# Residue replacements in a nanobody designed against a uracil-DNA glycosylase family protein

The target, a uracil-DNA glycosylase family protein from Micrococcales, was represented by this sequence: MRQQGWQPLYTASANARIVVIGQAPGRRAQSSGVPWDDASGKNLIDWLGVTEEQFRNPNLFSLLPMDFYYPGAGRSGDLPPRKGFADRWHPPLLALMPDIRLTLLIGRYAQMRYLPSARHDTLTDTVRNYRRFMPQQFPLVHPSPLNFRWKTKNPWFATDVLPELRTHVRAALDYTVTRELSTQSGRNPEHPDRECENR

The starting binder was a nanobody of 121 residues: EVQLVESGGGLVQAGGSLRLSCAASGFTDSVQRYDWYRQAPGKQRVVVASIRNDGTLFYSNSVKGRFTISRDNAKNTVYLQMNSLKPEDTAVYYCAALTLRSDLLFYYLYWGQGTQVTVSS

Computed backbone of the complex, before any changes:
């Protein structure tokens, strides 16, 4: 069931260099229809060391959350992404993006799905040991401003993790297509079928 | 068993050329892309060139115009022609192959063992 004109919040293009796998859109982003259009998105752009124009460019960044819709409010925060949603929709979209060099895995749900060797580690330990998954994958904590206490307790995030993240983001974006041999006409993001109609 | 075996490394003077080869075998999933990475002493491993299964080519800005990646599908071999070599190109060069594993629902990257390239001034 689609309520109030909500649409799926994801982007994908055959030319994307980096994929950002987050948990789900927040309420504000869902209302505006723009992925990561909130304070968390502003912080993420800063962490990555890119401009908003670059972050919003689907030929550079694919924004591919575990659930494409805001899942609603729970008792102590937002509800989790729907079980099975990413298993249904991520594979066909990822198959269309062979140029991904770096996969950003934001939060526990993305990391549990895509970092099976870290399933028994805490989120903090997984992020602390990010070098274990390089150069292809990079785990992160959620960029919410409300996560400031965690950052205070873990100062190595700002002094070690973020500088290294920016280095790898720059490297993944520092590519040129030197030939246009294929019929290159950038691929538009695909609209997923309606599996969210269980409300 | 998946294998990627690099060859063709060695010592060469600045301005010279080398051709690296990567023989691929044992893949059961479709290979979406082959990459060449390099790792200089004390540095992180970084990609320098890639070729997609549709023939689209990518080069880092540091090697653009000097290096050429190519593929021979009949031999399952990927090449890196390196011209106008500089001391800064000294590194271990790794072949990598990207597959989309249907059983894991994500990309999986296989690595070769690497071949040393040393460029003397």
């Amino acid at each position: 069931m689609r309520q109030q004109g909500w649409q799926p919040l994801y982007t994908a293009s055959a030319n994307a260099r980096i994929v950002v796998i987050g948990q789900a859109p927040g309420r504000r982003a869902q209302s505006s229809g723009v992925p990561w259009d909130d304070a968390s998105g502003k912080n993420l752009i800063d962490w990555l060391g890119v401009t908003e124009e670059q972050f919003r460019n689907p030929n550079l960044f694919s924004l591919l959350p575990m659930d494409f819709y805001y899942p609603g409010a729970g008792r102590s925060g937002d509800l989790p992404p729907r079980k099975g949603f990413a298993d249904r929709w991520h594979p066909p979209l990822l198959a269309l993006m062979p140029d991904i060099r770096l996969t950003l895995l934001i939060g526990r749900y993305a990391q549990m799905r895509y970092l099976p060797s870290a399933r028994h580690d805490t989120l903090t330990d997984t992020v602390r040991n990010y070098r274990r998954f390089m150069p292809q994958q990079f785990p992160l904590v959620h960029p919410s401003p409300l996560n400031f206490r965690w950052k205070t307790k873990n100062p190595w995030f700002a002094t070690d993790v973020l500088p290294e993240l920016r280095t790898h983001v720059r490297a993944a974006l520092d590519y040129t297509v030197t030939r246009e041999l294929s019929t290159q006409s950038g691929r538009n993001p695909e609209h997923p079928d309606r599996e969210c109609e269980n409300r | 068993e998946v294998q990627l075996v690099e060859s063709g490394g060695g010592l060469v003077q600045a301005g010279g050329s080398l051709r690296l080869s990567c023989a691929a075998s044992g893949f059961t999933d479709s290979v979406q892309r082959y990459d060449w990475y390099r790792q200089a002493p004390g540095k992180q491993r970084v990609v320098v060139a890639s070729i997609r299964n549709d023939g689209t080519l990518f080069y880092s800005n540091s090697v653009k115009g000097r290096f050429t990646i190519s593929r021979d599908n009949a031999k399952n071999t990927v090449y890196l022609q390196m011209n106008s070599l500089k001391p800064e190109d000294t590194a271990v060069y790794y072949c990598a192959a990207l597959t989309l594993r249907s059983d894991l629902l994500f990309y999986y990257l296989y690595w070769g063992q690497g071949t040393q390239v040393t460029v003397s001034s």

The site comprised a helix and loop spanning target residues P91 to R101, the helical Y114, a loop bearing P135 and Q136, and a strand from Y175 to T178 with its flanking loops. All three binder CDRs and part of the framework contacted it. Residues are numbered sequentially along each chain, not by an antibody scheme. Every structure and binding outcome here was predicted, and none was measured.

## Trial 1. R52E

The starting design served as the first incumbent, or best design so far. R52E reversed the charge of a CDR2 arginine that lay against target P98 and formed a salt bridge with target D99.

The replacement yielded a binder predicted to grip the target less firmly than the incumbent, and it was discarded. No reliable pose emerged, but glutamate probably turned the attraction to D99 into repulsion.

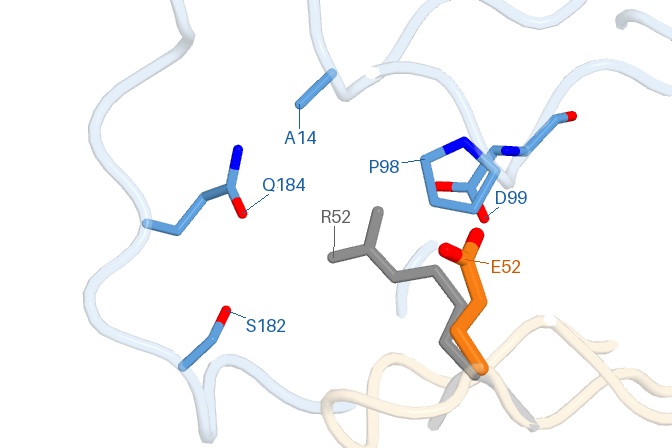
R52E laid onto the earlier pose, with the old side chain in gray, the new one in orange and target residues, including P98 and D99, in blue. Here and below, any dashes link polar atoms that lie close in one sampled model; a bond that most other predictions lack is treated as absent in the text.

## Trial 2. S50Y and L105T

In CDR2, S50 hydrogen-bonded to target R101, while L105 in CDR3 rested on target D87 and P91. When S50Y and L105T were introduced, predicted binding weakened, and neither was kept.

The variant could not be placed with confidence. Tyrosine may have been too large for the space beside R101, or threonine may have given up useful packing.

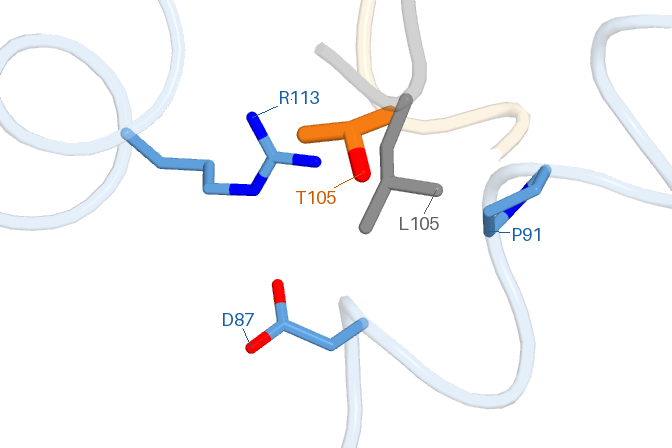
L105T laid onto the earlier pose, near target D87, P91 and R113.

## Trial 3. L57Y and Y59M

Both positions lay in CDR2, where L57 grazed target T176 to T178 and Y59 shared a backbone hydrogen bond with target T176. With L57Y and Y59M, the modelled hold on the target loosened, so the incumbent stood.

The binding geometry became uncertain. Methionine can make the same backbone bond as tyrosine, so the cost may have come from how either new side chain fitted along the target strand.

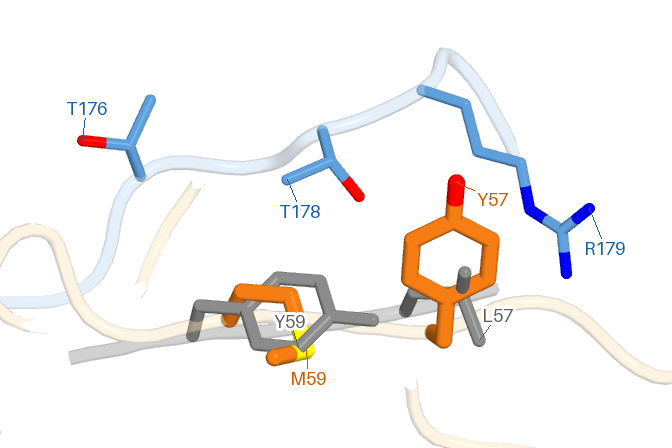
L57Y and Y59M beside target T176, T178 and R179.

## Trial 4. L100F and F106Q

Within CDR3, L100 packed against target A95 and F106 against target Y114. Together, L100F and F106Q were predicted to strengthen binding greatly, and the variant became the incumbent.

Binder F100 still met A95, Q106 only brushed Y114, and binder Y107 gained packing on target P98. The binder lost the D35 salt bridge to target R101, the Q44 hydrogen bond to target H168 and the R52 packing on P98. These contacts did not readily explain so large a gain. A broader ring at the helix or a more polar residue at 106 may have seated CDR3 better, but neither was tested alone.

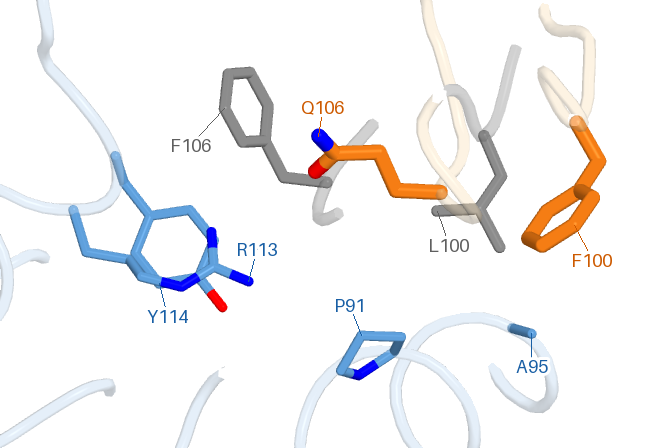
L100F and F106Q with target P91, A95, R113 and Y114.

## Trial 5. G55K and L109W

G55 in CDR2 made a backbone hydrogen bond with target E180, and L109 in CDR3 leaned on target Q136. G55K and L109W sharply lowered predicted affinity and were rejected.

Both contacts survived, and binder R33, D35 and F58 even added contacts around target I100 and R101, leaving the loss unexplained. Lysine may have strained a turn suited to glycine, or tryptophan may have been too bulky.

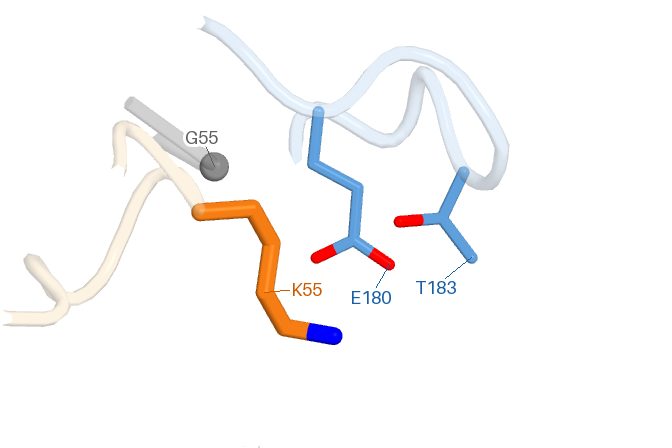
G55K near target E180 and T183.

## Trial 6. D103A and Y107P

In CDR3, D103 had no lasting target contact, whereas Y107 covered target L94, A95 and P98 and hydrogen-bonded to the A95 backbone. Modelling of D103A with Y107P indicated essentially unaltered binding, and the incumbent was retained.

Binder A103 remained out of steady contact, and P107 touched only L94. However, binder Q32 now engaged A95 and P98, and binder R33 bonded to the backbone of target I100. CDR1 may thus have compensated for the missing tyrosine.

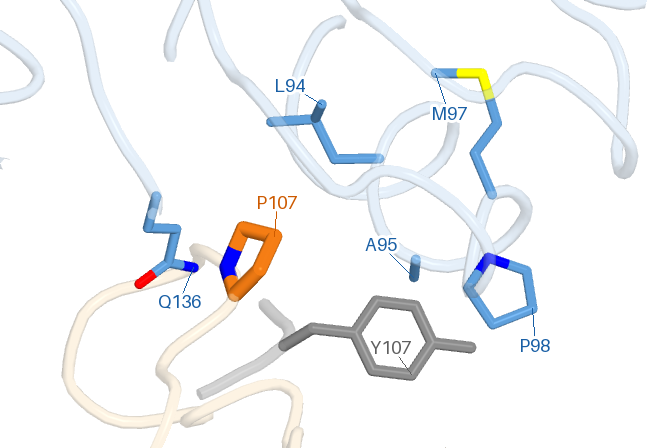
Y107P with target L94, A95 and P98.

## Trial 7. R33E and D54Y

R33 in CDR1 hydrogen-bonded to the backbone of target P98 and lay against target R101 despite their shared charge. The backbone of D54 in CDR2 bonded to target R179. R33E and D54Y yielded a binder expected to grip far less firmly, and both were dropped.

No dependable pose was obtained. Although glutamate might seem a natural partner for R101, its side chain cannot donate a hydrogen bond to a backbone carbonyl as arginine does. D54Y may also have contributed.

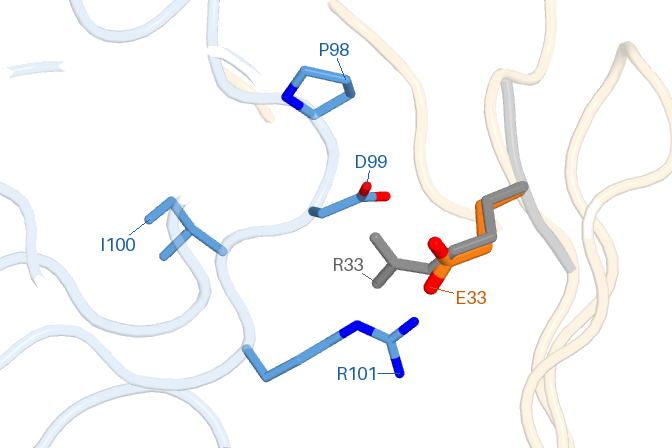
R33E laid onto the earlier pose, beside target P98 to R101.

## Trial 8. L57H and Y107V

In the incumbent, binder L57 paired its backbone with target T178 and packed against target R179 and E180, while binder Y107 covered target L94, A95 and P98. When L57H and Y107V were introduced, computed binding was greatly weakened, and the pair was set aside.

The new contacts could not be assigned reliably. Since the tyrosine had been lost without penalty in trial 6, the more polar histidine was a plausible cause, although valine need not behave like proline.

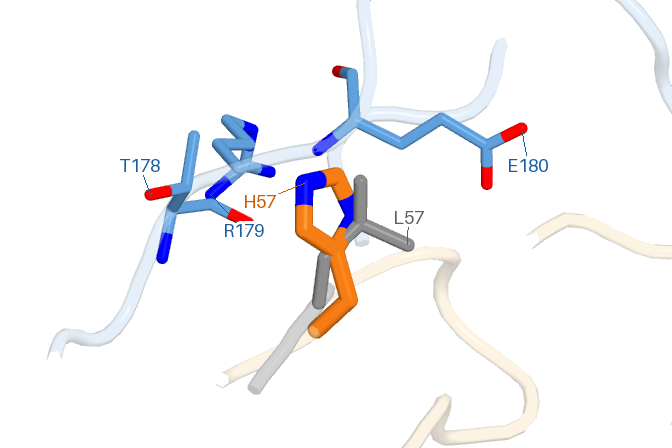
L57H beside target T178, R179 and E180.

## Trial 9. R33D and Y59K

Binder R33 engaged target P98 and R101, and binder Y59 paired with the backbone of target T176. With R33D and Y59K, the predicted hold loosened markedly, leaving the incumbent in place.

The variant had no well-defined binding mode. Aspartate lacks the reach and hydrogen-bond donors of arginine, and lysine may have unsettled CDR2 along the strand, but the effects could not be separated.

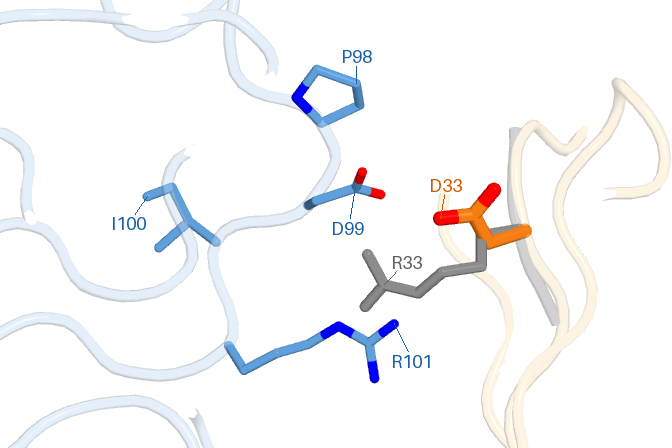
R33D laid onto the earlier pose, beside target P98 to R101.

## Trial 10. Q32R

Q32 in CDR1 made no persistent contact with the target. Q32R was predicted to weaken binding and was not adopted.

The arginine hydrogen-bonded to the backbone of target A95, binder D35 regained its salt bridge to target R101, and binder F100 reached target P91 and L94. These additions did not account for the result, though confining a long, charged side chain may have cost more than they returned.

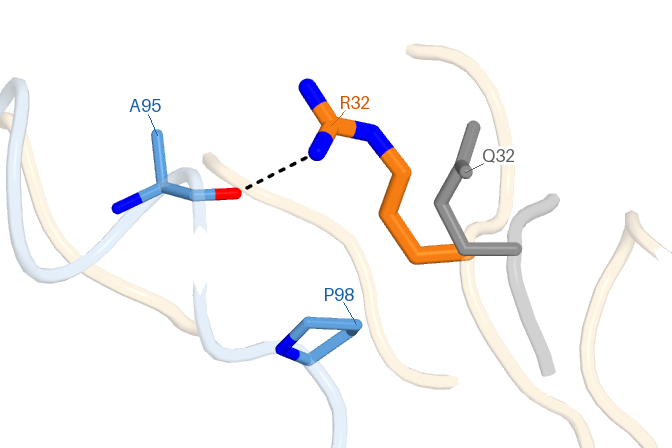
Q32R near target A95 and P98.

## Trial 11. F58M and L109D

F58 in CDR2 sat among target R17, D99, Y175 and V177, and binder L109 lay on target Q136. F58M and L109D reduced the expected affinity, so neither was carried forward.

Methionine exchanged R17 for target R101, aspartate still touched Q136, and binder D35, Q44 and L57 gained contacts. A flexible chain may have filled the site less well than a flat ring, or partly burying the aspartate may have been costly.

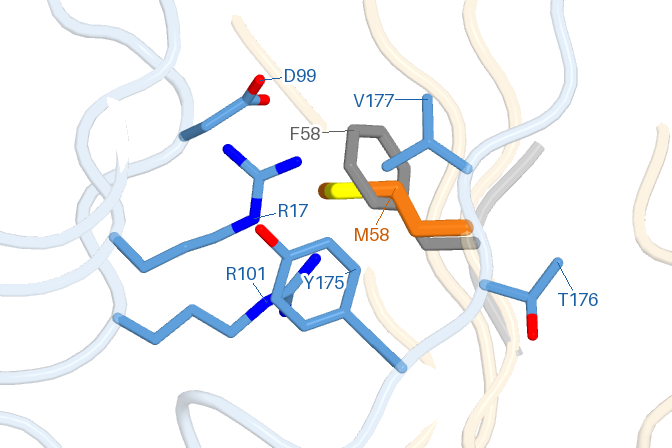
F58M among target R17, D99, R101, Y175 and V177.

## Trial 12. R33Y

R33Y replaced only the CDR1 arginine that bonded to target P98 and lay against target R101. The model indicated severely impaired binding, and the arginine was retained.

No trustworthy pose remained. Tyrosine, like the acidic residues before it, removed the proximity of two positive charges without benefit. The backbone bond and packing of arginine therefore probably outweighed any repulsion.

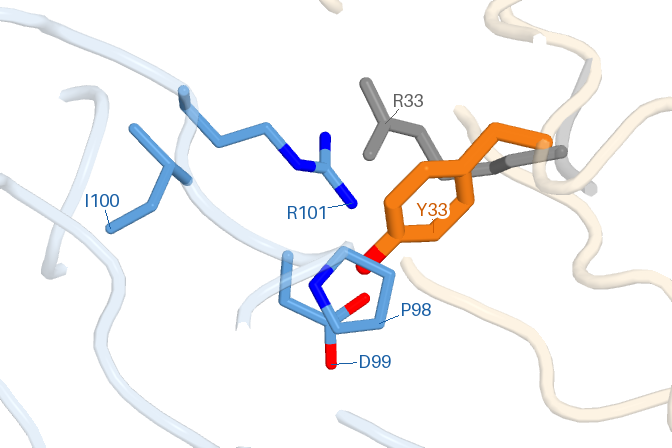
R33Y laid onto the earlier pose, beside target P98 to R101.

## Trial 13. S50L and L57F

Binder S50 hydrogen-bonded to target R101, and binder L57 ran along target T178 to E180. S50L and L57F yielded a binder predicted to grip much less firmly than the incumbent, which was kept.

The placement of the variant was unresolved. Leucine could not supply the serine hydroxyl, and phenylalanine, like tyrosine and histidine earlier, put a ring where a branched aliphatic chain may have fitted better.

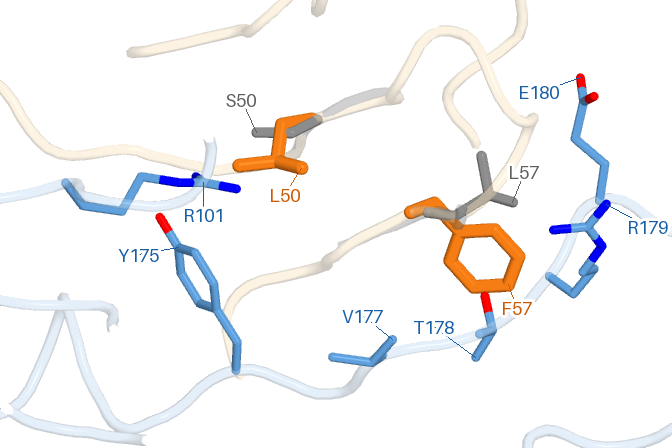
L57F and S50L laid onto the earlier pose, with target R101, Y175 and V177 to E180.

## Trial 14. L105G

In the incumbent, L105 in CDR3 made only glancing contact with target P91. When L105G was introduced, predicted binding improved, and this variant became the incumbent.

Glycine lightly touched target P91, L94 and R113. Binder F100 extended onto P91 and L94, and binder D35 recovered its salt bridge to target R101. Removing the side chain may have let CDR3 settle against the helix, although the same gains had not sufficed in trial 10.

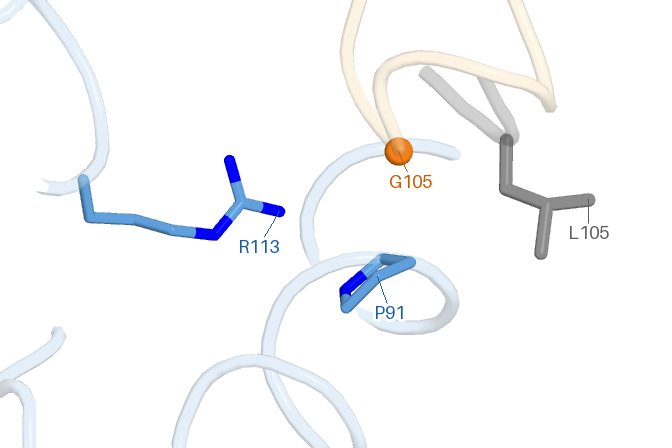
L105G near target P91 and R113.

## Trial 15. T28V and T56I

T28 in CDR1 had no stable target contact, while T56 in CDR2 hydrogen-bonded to target R179. With T28V and T56I, the computed hold tightened, and both were carried forward.

Valine likewise made no steady contact, and isoleucine traded the hydrogen bond for light contact with target V177 to R179. In the framework, Q44 gained packing on target R131 and N61 on target Y175. A small shift in seating may have helped, but neither replacement could be credited alone.

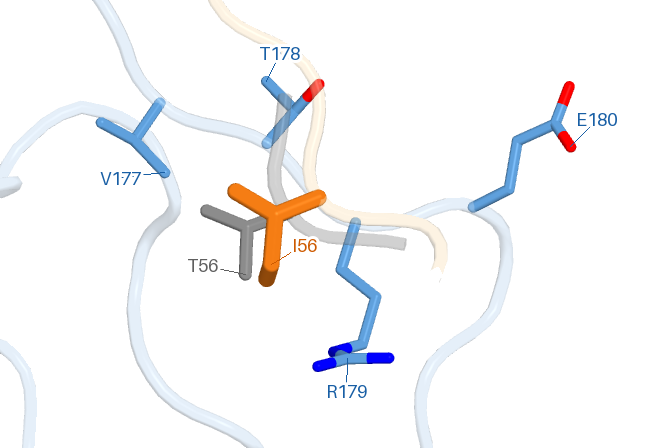
T56I beside target V177 to E180.

## The resulting design and the preferences of the target

The best design overall carried T28V, T56I, L100F, L105G and F106Q, and was predicted to bind far better than the start: EVQLVESGGGLVQAGGSLRLSCAASGFVDSVQRYDWYRQAPGKQRVVVASIRNDGILFYSNSVKGRFTISRDNAKNTVYLQMNSLKPEDTAVYYCAALTFRSDLGQYYLYWGQGTQVTVSS

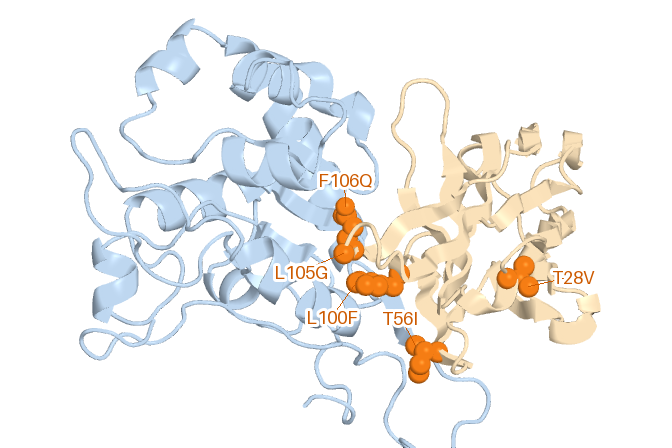
The whole final complex, with the target in pale blue, the binder in pale orange and side chains that differ from the start as orange spheres.

At the target loop from P98 to R101, the predictions favored a polar set of binder residues: arginine at 33 for the backbone, arginine at 52 for D99, and a small hydroxyl at 50, accompanied by D35, for R101. The arginines had the clearest support, since each was replaced alone.

Along the target strand, binder positions 57, 59 and 61 supplied backbone hydrogen bonds, and the favored designs kept leucine at 57 and aromatic residues at 58 and 59. At the target helix, the preferred CDR3 combined phenylalanine at 100, glycine at 105 and glutamine at 106, while Y107 was replaceable in one context. Binder Y37, L109 and W111 provided hydrophobic cover for target P135 and Q136.

The predictions disfavored glutamate at binder position 52, tyrosine at 33 and arginine at 32. On the weaker evidence of paired replacements, they also disfavored acids at 33, bulk at 50, rings at 57, lysine at 55, and tryptophan or aspartate at 109. Added contacts alone were a poor guide to predicted affinity.